# Mutating a minibinder against Pleodorina starrii beta-galactosidase

Target, beta-galactosidase (possibly a single domain of it): MHQRYAHPGGFSAIDPAARWISSLPTAFVPFGNRIMASAWAYTSFYKTFLVPPTATAAAGDGAGEQQAPLVNVTLTISADDAVVVLVNNQPVGRTLPEDFQQGAPPIMMRFALQGGSRHLIVLQCRSTGGPAVVVATLTAPDGAVLARTDYSWLWIQ

Starting minibinder, 66 residues: MKTEEEEEKEHLELLIKSLKKLAKKARKQGKELGYSKEEIEEPIKEQYKKALDKFFRYGINFVRNQ

Predicted structure:
């Protein structure tokens, strides 16, 4: 039997275009009074994205400081080991200790974002061994994908 | 358009190249600090194993750098 790999939960059923992402290793110093400093232990992945405005009611007759309505979005996410999700520097959700990424279904986090604006999502990932990995898809209520993980994302440590 | 196998090969090559570069640095530093061959090679082997295990488990795409 030759299996190339197995994916827990089948995230491709959620979004076949989303990819599990990680950073390449950049850390060293494995000796002496070493701390296992690894790019993979704590890595934040980030992306900006636009939330399109929803259709505006016929509100064009007022002096125009009206904001576009809030849009309720859904983040579907899995991480190994853990992730804290920030949008515009505010926490919107996190994995819980009982969330096992192998074999566990993806987690859904729901929150509201200003329509008509660009936003920043940060996936603060942590691993207790090997690379910190994450997969996520952010959707609008109509099912449109606002962001999905792929190698175009950026990272910081 | 790349196939899944072609994409996997590309990222595996990136991972292996990066691990080799780090292993070379670790070996140099370990020798300079006076560690035995076993003290140098065992952590390197563990890093390879953990990285490759997760790579194949998830089909990782590596985000290069900021």
């Amino acid at each position: 039997m030759h299996q190339r790999y197995a994916h827990p939960g089948g995230f491709s059923a959620i979004d076949p275009a989303a990819r599990w992402i990680s950073s390449l290793p950049t850390a060293f110093v494995p000796f002496g009074n070493r701390i296992m400093a690894s790019a993979w232990a704590y890595t934040s992945f980030y992306k900006t994205f636009l939330v399109p405005p929803t259709a505006t009611a016929a509100a064009g007759d007022g002096a125009g400081e009206q904001q576009a309505p809030l849009v309720n979005v859904t983040l579907t996410i899995s991480a190994d080991d853990a992730v804290v999700v920030l949008v515009n520097n505010q926490p919107v959700g996190r994995t819980l200790p009982e969330d096992f990424q192998q074999g566990a279904p993806p987690i859904m986090m729901r929150f509201a974002l200003q329509g008509g604006s660009r936003h920043l999502i940060v996936l603060q990932c942590r691993s207790t061994g090997g690379p910190a990995v994450v997969v996520a898809t952010l959707t609008a209520p109509d099912g449109a994908v606002l962001a999905r993980t792929d190698y175009s994302w950026l990272w910081i440590q | 358009m790349k196939t899944e196998e072609e994409e996997e090969k590309e990222h595996l090559e990136l991972l292996i190249k990066s691990l080799k570069k780090l292993a070379k640095k670790a070996r140099k530093q370990g020798k300079e600090l006076g560690y035995s061959k076993e003290e140098i090679e065992e952590p390197i082997k563990e890093q390879y194993k953990k990285a490759l295990d997760k790579f194949f488990r998830y089909g990782i795409n590596f985000v290069r750098n900021q």

The site includes a target loop spanning R19 to A27, nonpolar residues such as F28, M36 and W40, the acidic D80, and a strand containing L154 and W155. The binder meets it with two helices and a short C-terminal strand.

All structures here, and all verdicts on whether binding rises, falls or holds, are computed rather than measured. Each variant is compared with the baseline, the best design so far.

## 1. F62K

Can lysine replace the phenylalanine in the binder's strand?

Prediction: F62K ranks worse. F62 lies against target S22, S23 and L24, and the variant cannot be placed reliably. A flexible, charged side chain probably covers this loop less well than a ring.

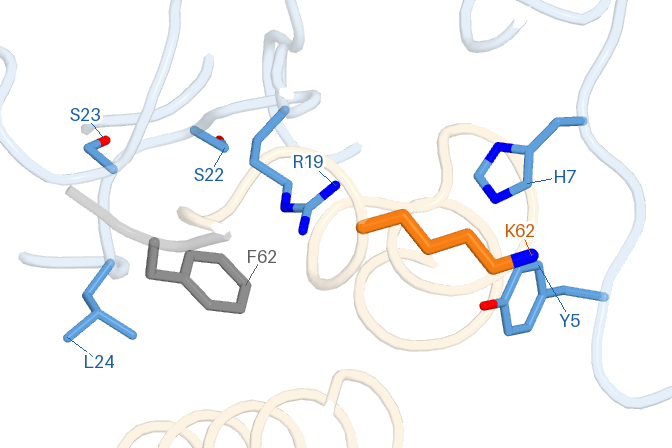
F62K laid onto the earlier pose near target S22, S23 and L24, with the old side chain gray, the new one orange and target residues blue. Each close-up shows one of several predicted models, with close polar atoms joined by dashes; the discussion ignores those that don't recur across predictions.

## 2. K54I/N65K

What follows when helix 2 loses a lysine and the binder's tail gains one?

Prediction: Computed binding goes down sharply with K54I/N65K. K54 forms a salt bridge with target D80 and hydrogen bonds to S127 and the backbone of G129 and P131, while binder N65 touches target W155. No dependable pose emerges. Isoleucine cannot supply those polar bonds, a likely cause, though N65K may contribute.

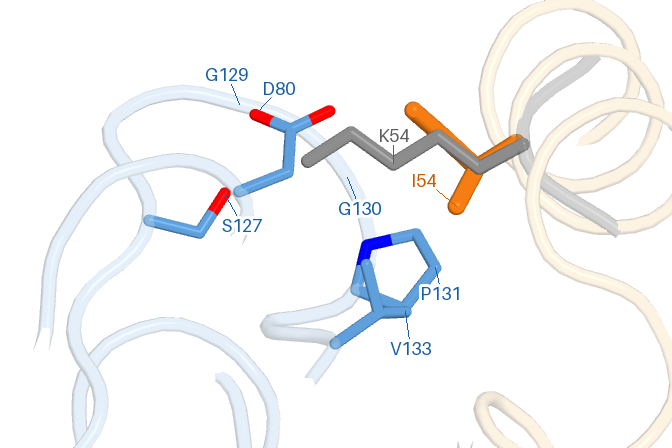
K54I overlaid on the earlier pose, with target D80, S127, G129 and P131.

## 3. F62L

How does leucine fare at binder position 62?

Prediction: F62L comes out behind. Leucine keeps the contact with target S22 but loses S23 and L24, suggesting that hydrophobicity alone cannot replace the ring's breadth.

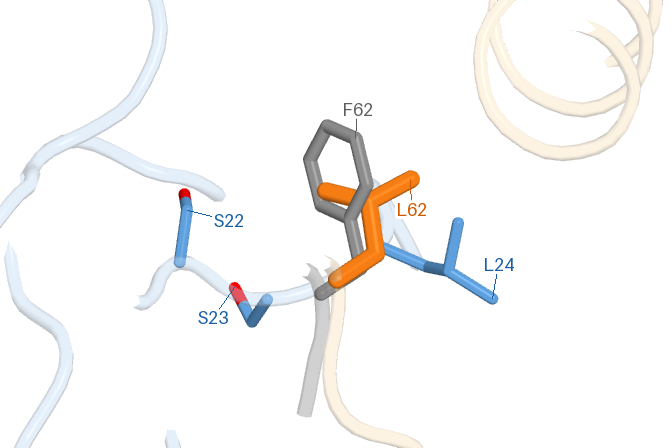
F62L beside target S22, S23 and L24.

## 4. L15G/Y58P

What do glycine in helix 1 and proline in helix 2 do?

Prediction: L15G/Y58P is expected to hurt badly. Binder L15 touches target W40, while binder Y58 nestles among target P8, W20, D80 and V133 and hydrogen-bonds to D80. The variant's placement is uncertain. Both mutations remove bulk and can destabilize helices, so either could be responsible.

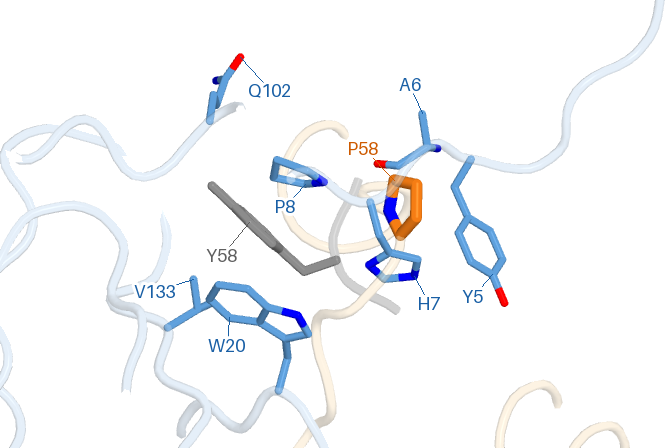
Y58P superimposed on the earlier pose near target H7, P8, W20 and V133.

## 5. H11Y/Y58M

What if helix 1 gains a tyrosine while Y58 becomes methionine?

Prediction: H11Y/Y58M ranks worse, with no trustworthy pose. Binder H11 only grazes target Y151, so losing the Y58 ring and its hydrogen bond to target D80 is the likelier cause, though the mutations are not separated.

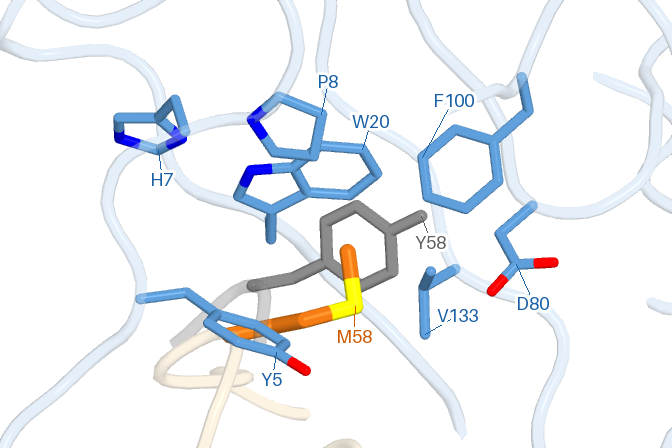
Y58M with target W20, D80 and V133.

## 6. Y35F/Q47I

How does the binder respond to less polar side chains in its interhelical loop and helix 2?

Prediction: Y35F/Q47I ranks better and becomes the baseline. Binder F35 keeps target F31 but loses G32. Binder I47 reaches target I35 as well as M36, which glutamine already touches. Isoleucine plausibly suits this nonpolar strand, but the credit belongs to the pair.

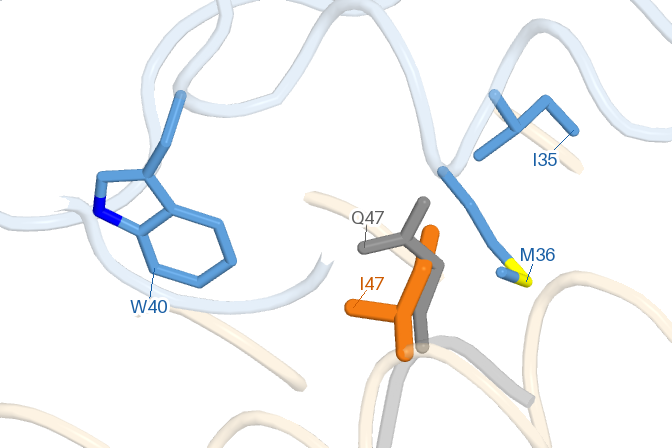
Q47I beside target I35, M36 and W40.

## 7. K54A/Q66E

What is the effect of alanine at 54 with glutamate at the binder's C-terminus?

Prediction: K54A/Q66E is predicted to be strongly deleterious. A54 makes no lasting contact, the lysine's bonds around target D80 vanish, and the binder shifts. E66 touches target L154 and uses its backbone to hydrogen-bond to Y46, apparently without compensating. Together with variant 2, this points to K54 as an anchor.

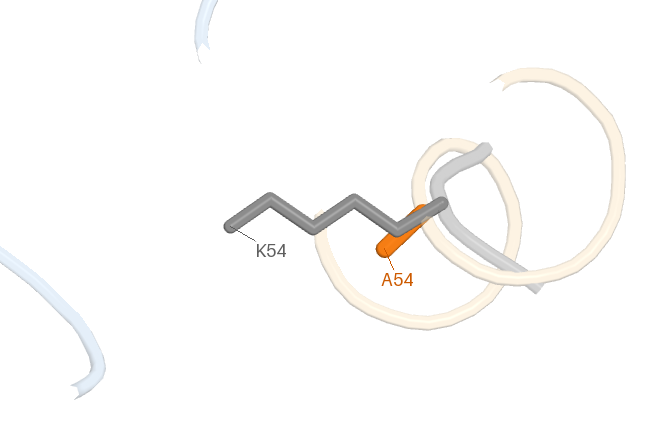
K54A, with the old binder laid onto the new pose and no target residue near enough to draw.

## 8. L15F

Does a larger nonpolar side chain suit this position in helix 1?

Prediction: L15F ranks far worse. In this baseline, L15 only brushes target L24 and P25. F15 has no stable contact, and binder S18 loses target L24. These small changes do not explain so large a drop.

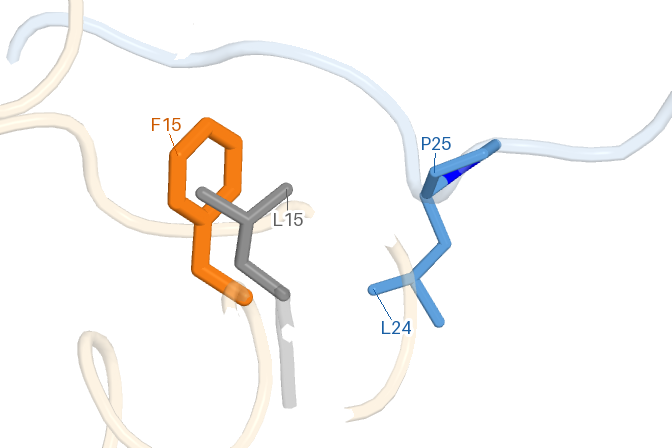
L15F near target L24 and P25.

## 9. E7Q/L14F

What happens when helix 1 loses a charge and gains a ring?

Prediction: Computed binding goes down with E7Q/L14F. Neutral Q7 loses the salt bridge that E7 makes with target R19, while F14 touches target L24 just as leucine does. The missing charge is a plausible cause, but is not tested alone.

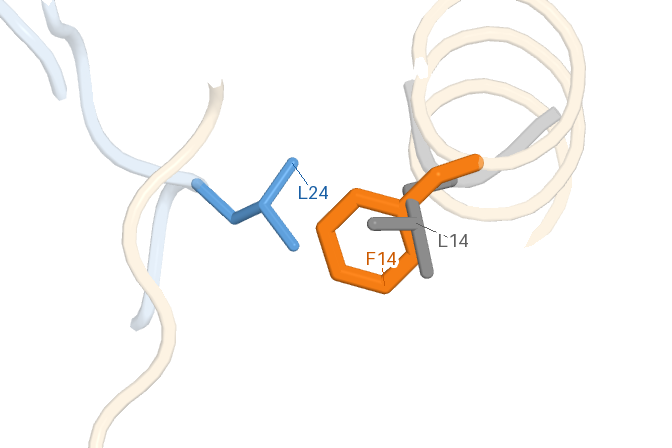
L14F against target L24.

## 10. I47N

Can asparagine take over position 47 in helix 2?

Prediction: I47N is expected to hurt. The side chain leaves target I35 and M36 and touches F28 instead. As the earlier design with glutamine here also ranks lower, this patch seems to prefer hydrocarbon to an amide.

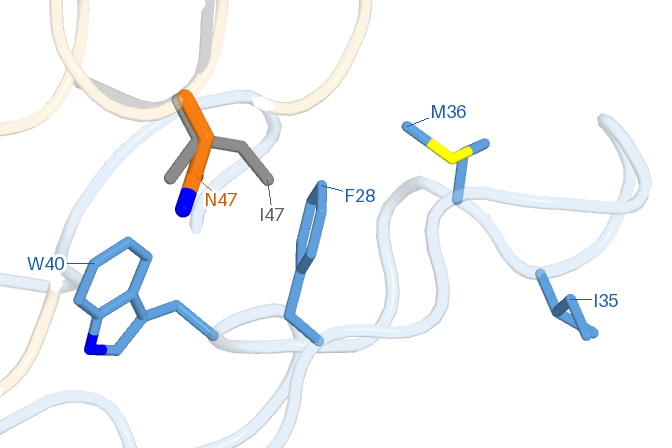
I47N among target F28, I35, M36 and W40.

## 11. L22H/A51H

What does a new histidine in each helix do?

Prediction: L22H/A51H comes out ahead and is carried forward. Where L22 touches only target F28, H22 lies along P25 through F28 and hydrogen-bonds to the backbone of P25 and T26. Binder H51 keeps alanine's contacts with target W40 and P131, adding P25 and a hydrogen bond to W40. Histidine offers both a flat face and polar nitrogens, which may suit a loop with exposed backbone.

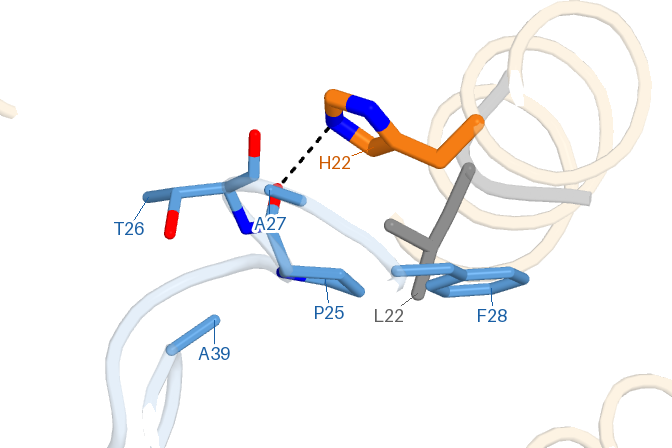
L22H alongside target P25, T26, A27 and F28.

## 12. P43D/Y58W

How does helix 2 fare with aspartate at 43 and tryptophan at 58?

Prediction: P43D/Y58W falls far behind, and its pose is unreliable. In the baseline, P43 skims target R34 and I35, and binder Y58 fits against target W20, D80 and V133. Tryptophan is bulkier and lacks the hydroxyl for bonding to D80, though the new charge at 43 could also matter.

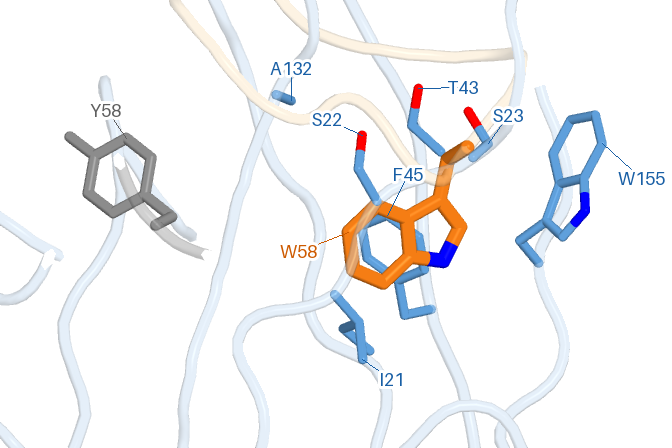
Y58W laid onto the earlier pose, with target I21, S22, F45 and W155.

## 13. H51A

What happens if binder position 51 returns to alanine?

Prediction: H51A is predicted to be neutral, and the baseline keeps H51. Alanine still touches target W40 but loses the hydrogen bond to it, along with P25 and P131. Those contacts appear dispensable, implying that L22H supplies most of the gain in variant 11.

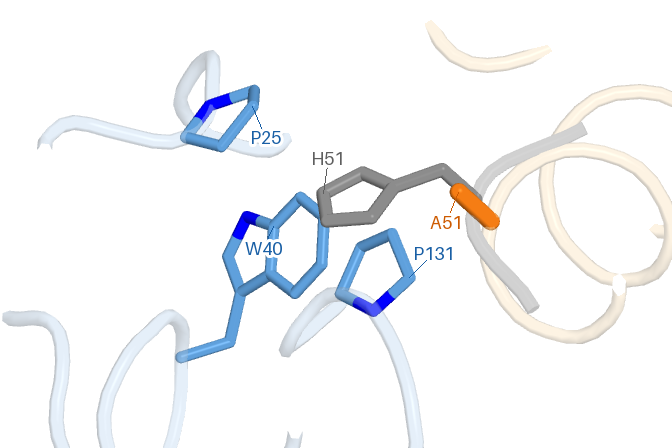
H51A with target P25, W40 and P131.

## 14. N61T

What does threonine do just before the binder's strand?

Prediction: Computed binding goes up, and N61T joins the baseline. T61 retains the contact with target R19 and the backbone hydrogen bonds with W20 and S22, and adds Y151. Binder V63 and R64 gain backbone bonds to target W155, although binder H22 loses its bond to target T26. Beta-branched threonine favors extended backbone, which may settle the strand.

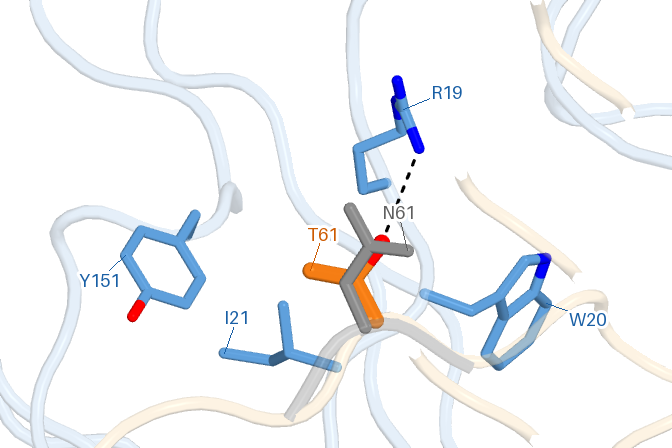
N61T near target R19, W20, I21 and Y151.

## 15. H11Y/F62I

How does tyrosine in helix 1 combine with isoleucine in the strand?

Prediction: H11Y/F62I ranks worse. H11 has no persistent contact here, and Y11 merely grazes target Y151. Binder I62 keeps target L24 but loses S22 and S23. Reduced coverage of this loop echoes F62L, although H11Y may share the blame.

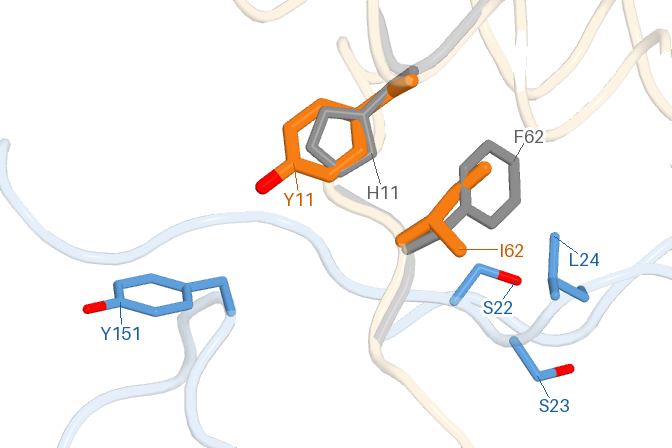
H11Y/F62I with target S22, S23, L24 and Y151.

## 16. L15F

How does L15F behave on the updated baseline?

Prediction: L15F is again strongly deleterious in the prediction. Both side chains touch target P25, but binder A26 trades target F28 for P30, and binder F35 trades target N33 and R34 for F31. The ring may disturb how helix 1 sits, though the local contacts do not show why.

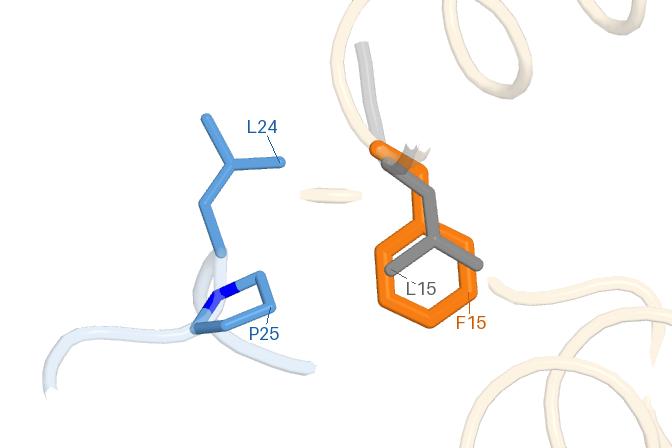
L15F beside target L24 and P25.

## 17. K50G/R64I

What comes of removing positive charges from helix 2 and the strand?

Prediction: K50G/R64I ranks far worse. K50 rests on target W40 and G130, whereas glycine hardly reaches G130 and P131. Binder R64 touches target L154 and pairs with the W155 backbone, whereas isoleucine only skims W155. Lost packing, a looser helix or altered charge could each contribute.

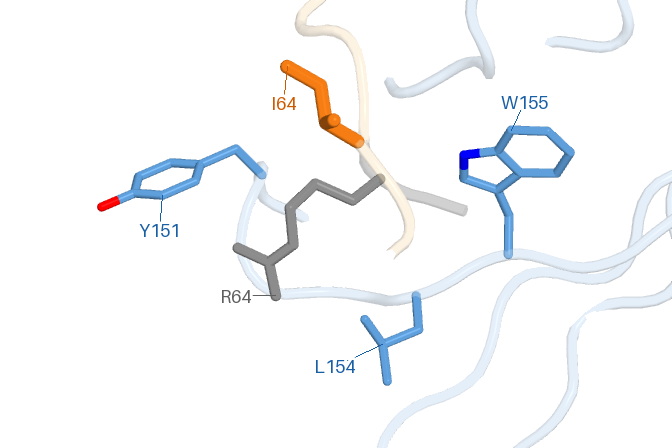
R64I near target Y151, L154 and W155.

## 18. E8D

Does shortening an acidic side chain in helix 1 matter?

Prediction: E8D ranks about the same, so E8 stays. Although E8 forms a salt bridge with target R4 in the starting model, it holds no steady contact in this baseline, and neither does D8.

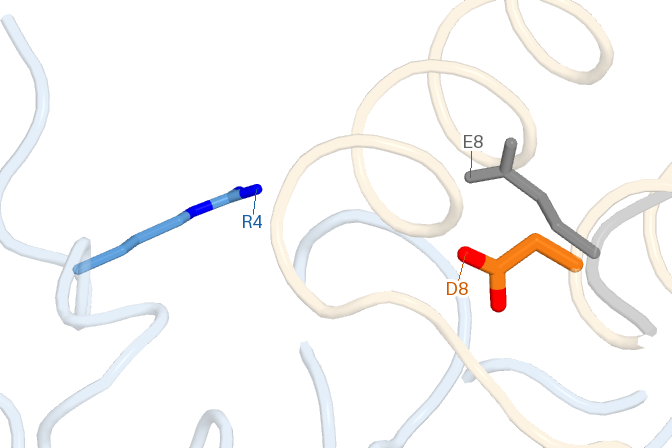
E8D with target R4.

## The best design and what the target favors

The best design carries L22H/Y35F/Q47I/A51H/N61T. It ranks far better than the start, and its interface is predicted with confidence.

Final sequence: MKTEEEEEKEHLELLIKSLKKHAKKARKQGKELGFSKEEIEEPIKEIYKKHLDKFFRYGITFVRNQ

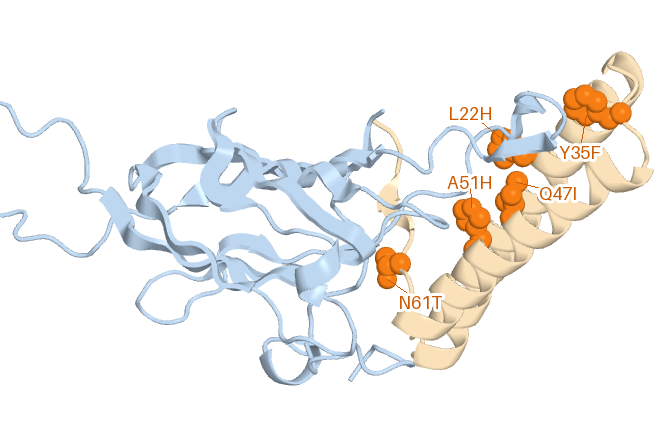
The final complex, with the target pale blue, the binder pale orange and side chains that differ from the start as orange spheres.

In helix 2, the predictions favor lysine at 54 and tyrosine at 58, both bonding to target D80, although each is only ever replaced alongside another mutation. They also favor nonpolar isoleucine at 47, against target F28, M36, A37 and W40. In helix 1, histidine at 22 appears to suit the target loop around P25 by combining packing with hydrogen bonding.

Toward the binder's C-terminus, they favor an extended backbone paired with target W20, S22 and W155. Threonine at binder position 61 leads into this strand, phenylalanine at 62 spans target S22 to L24, and binder V63, never varied, sits among nonpolar and aromatic target residues.

Binder position 8 tolerates aspartate, and 51 tolerates alanine. The predictions argue against phenylalanine at 15, an amide at 47, and lysine or aliphatic residues at 62. On evidence from paired mutations, they also discourage giving up binder E7, K50 or R64.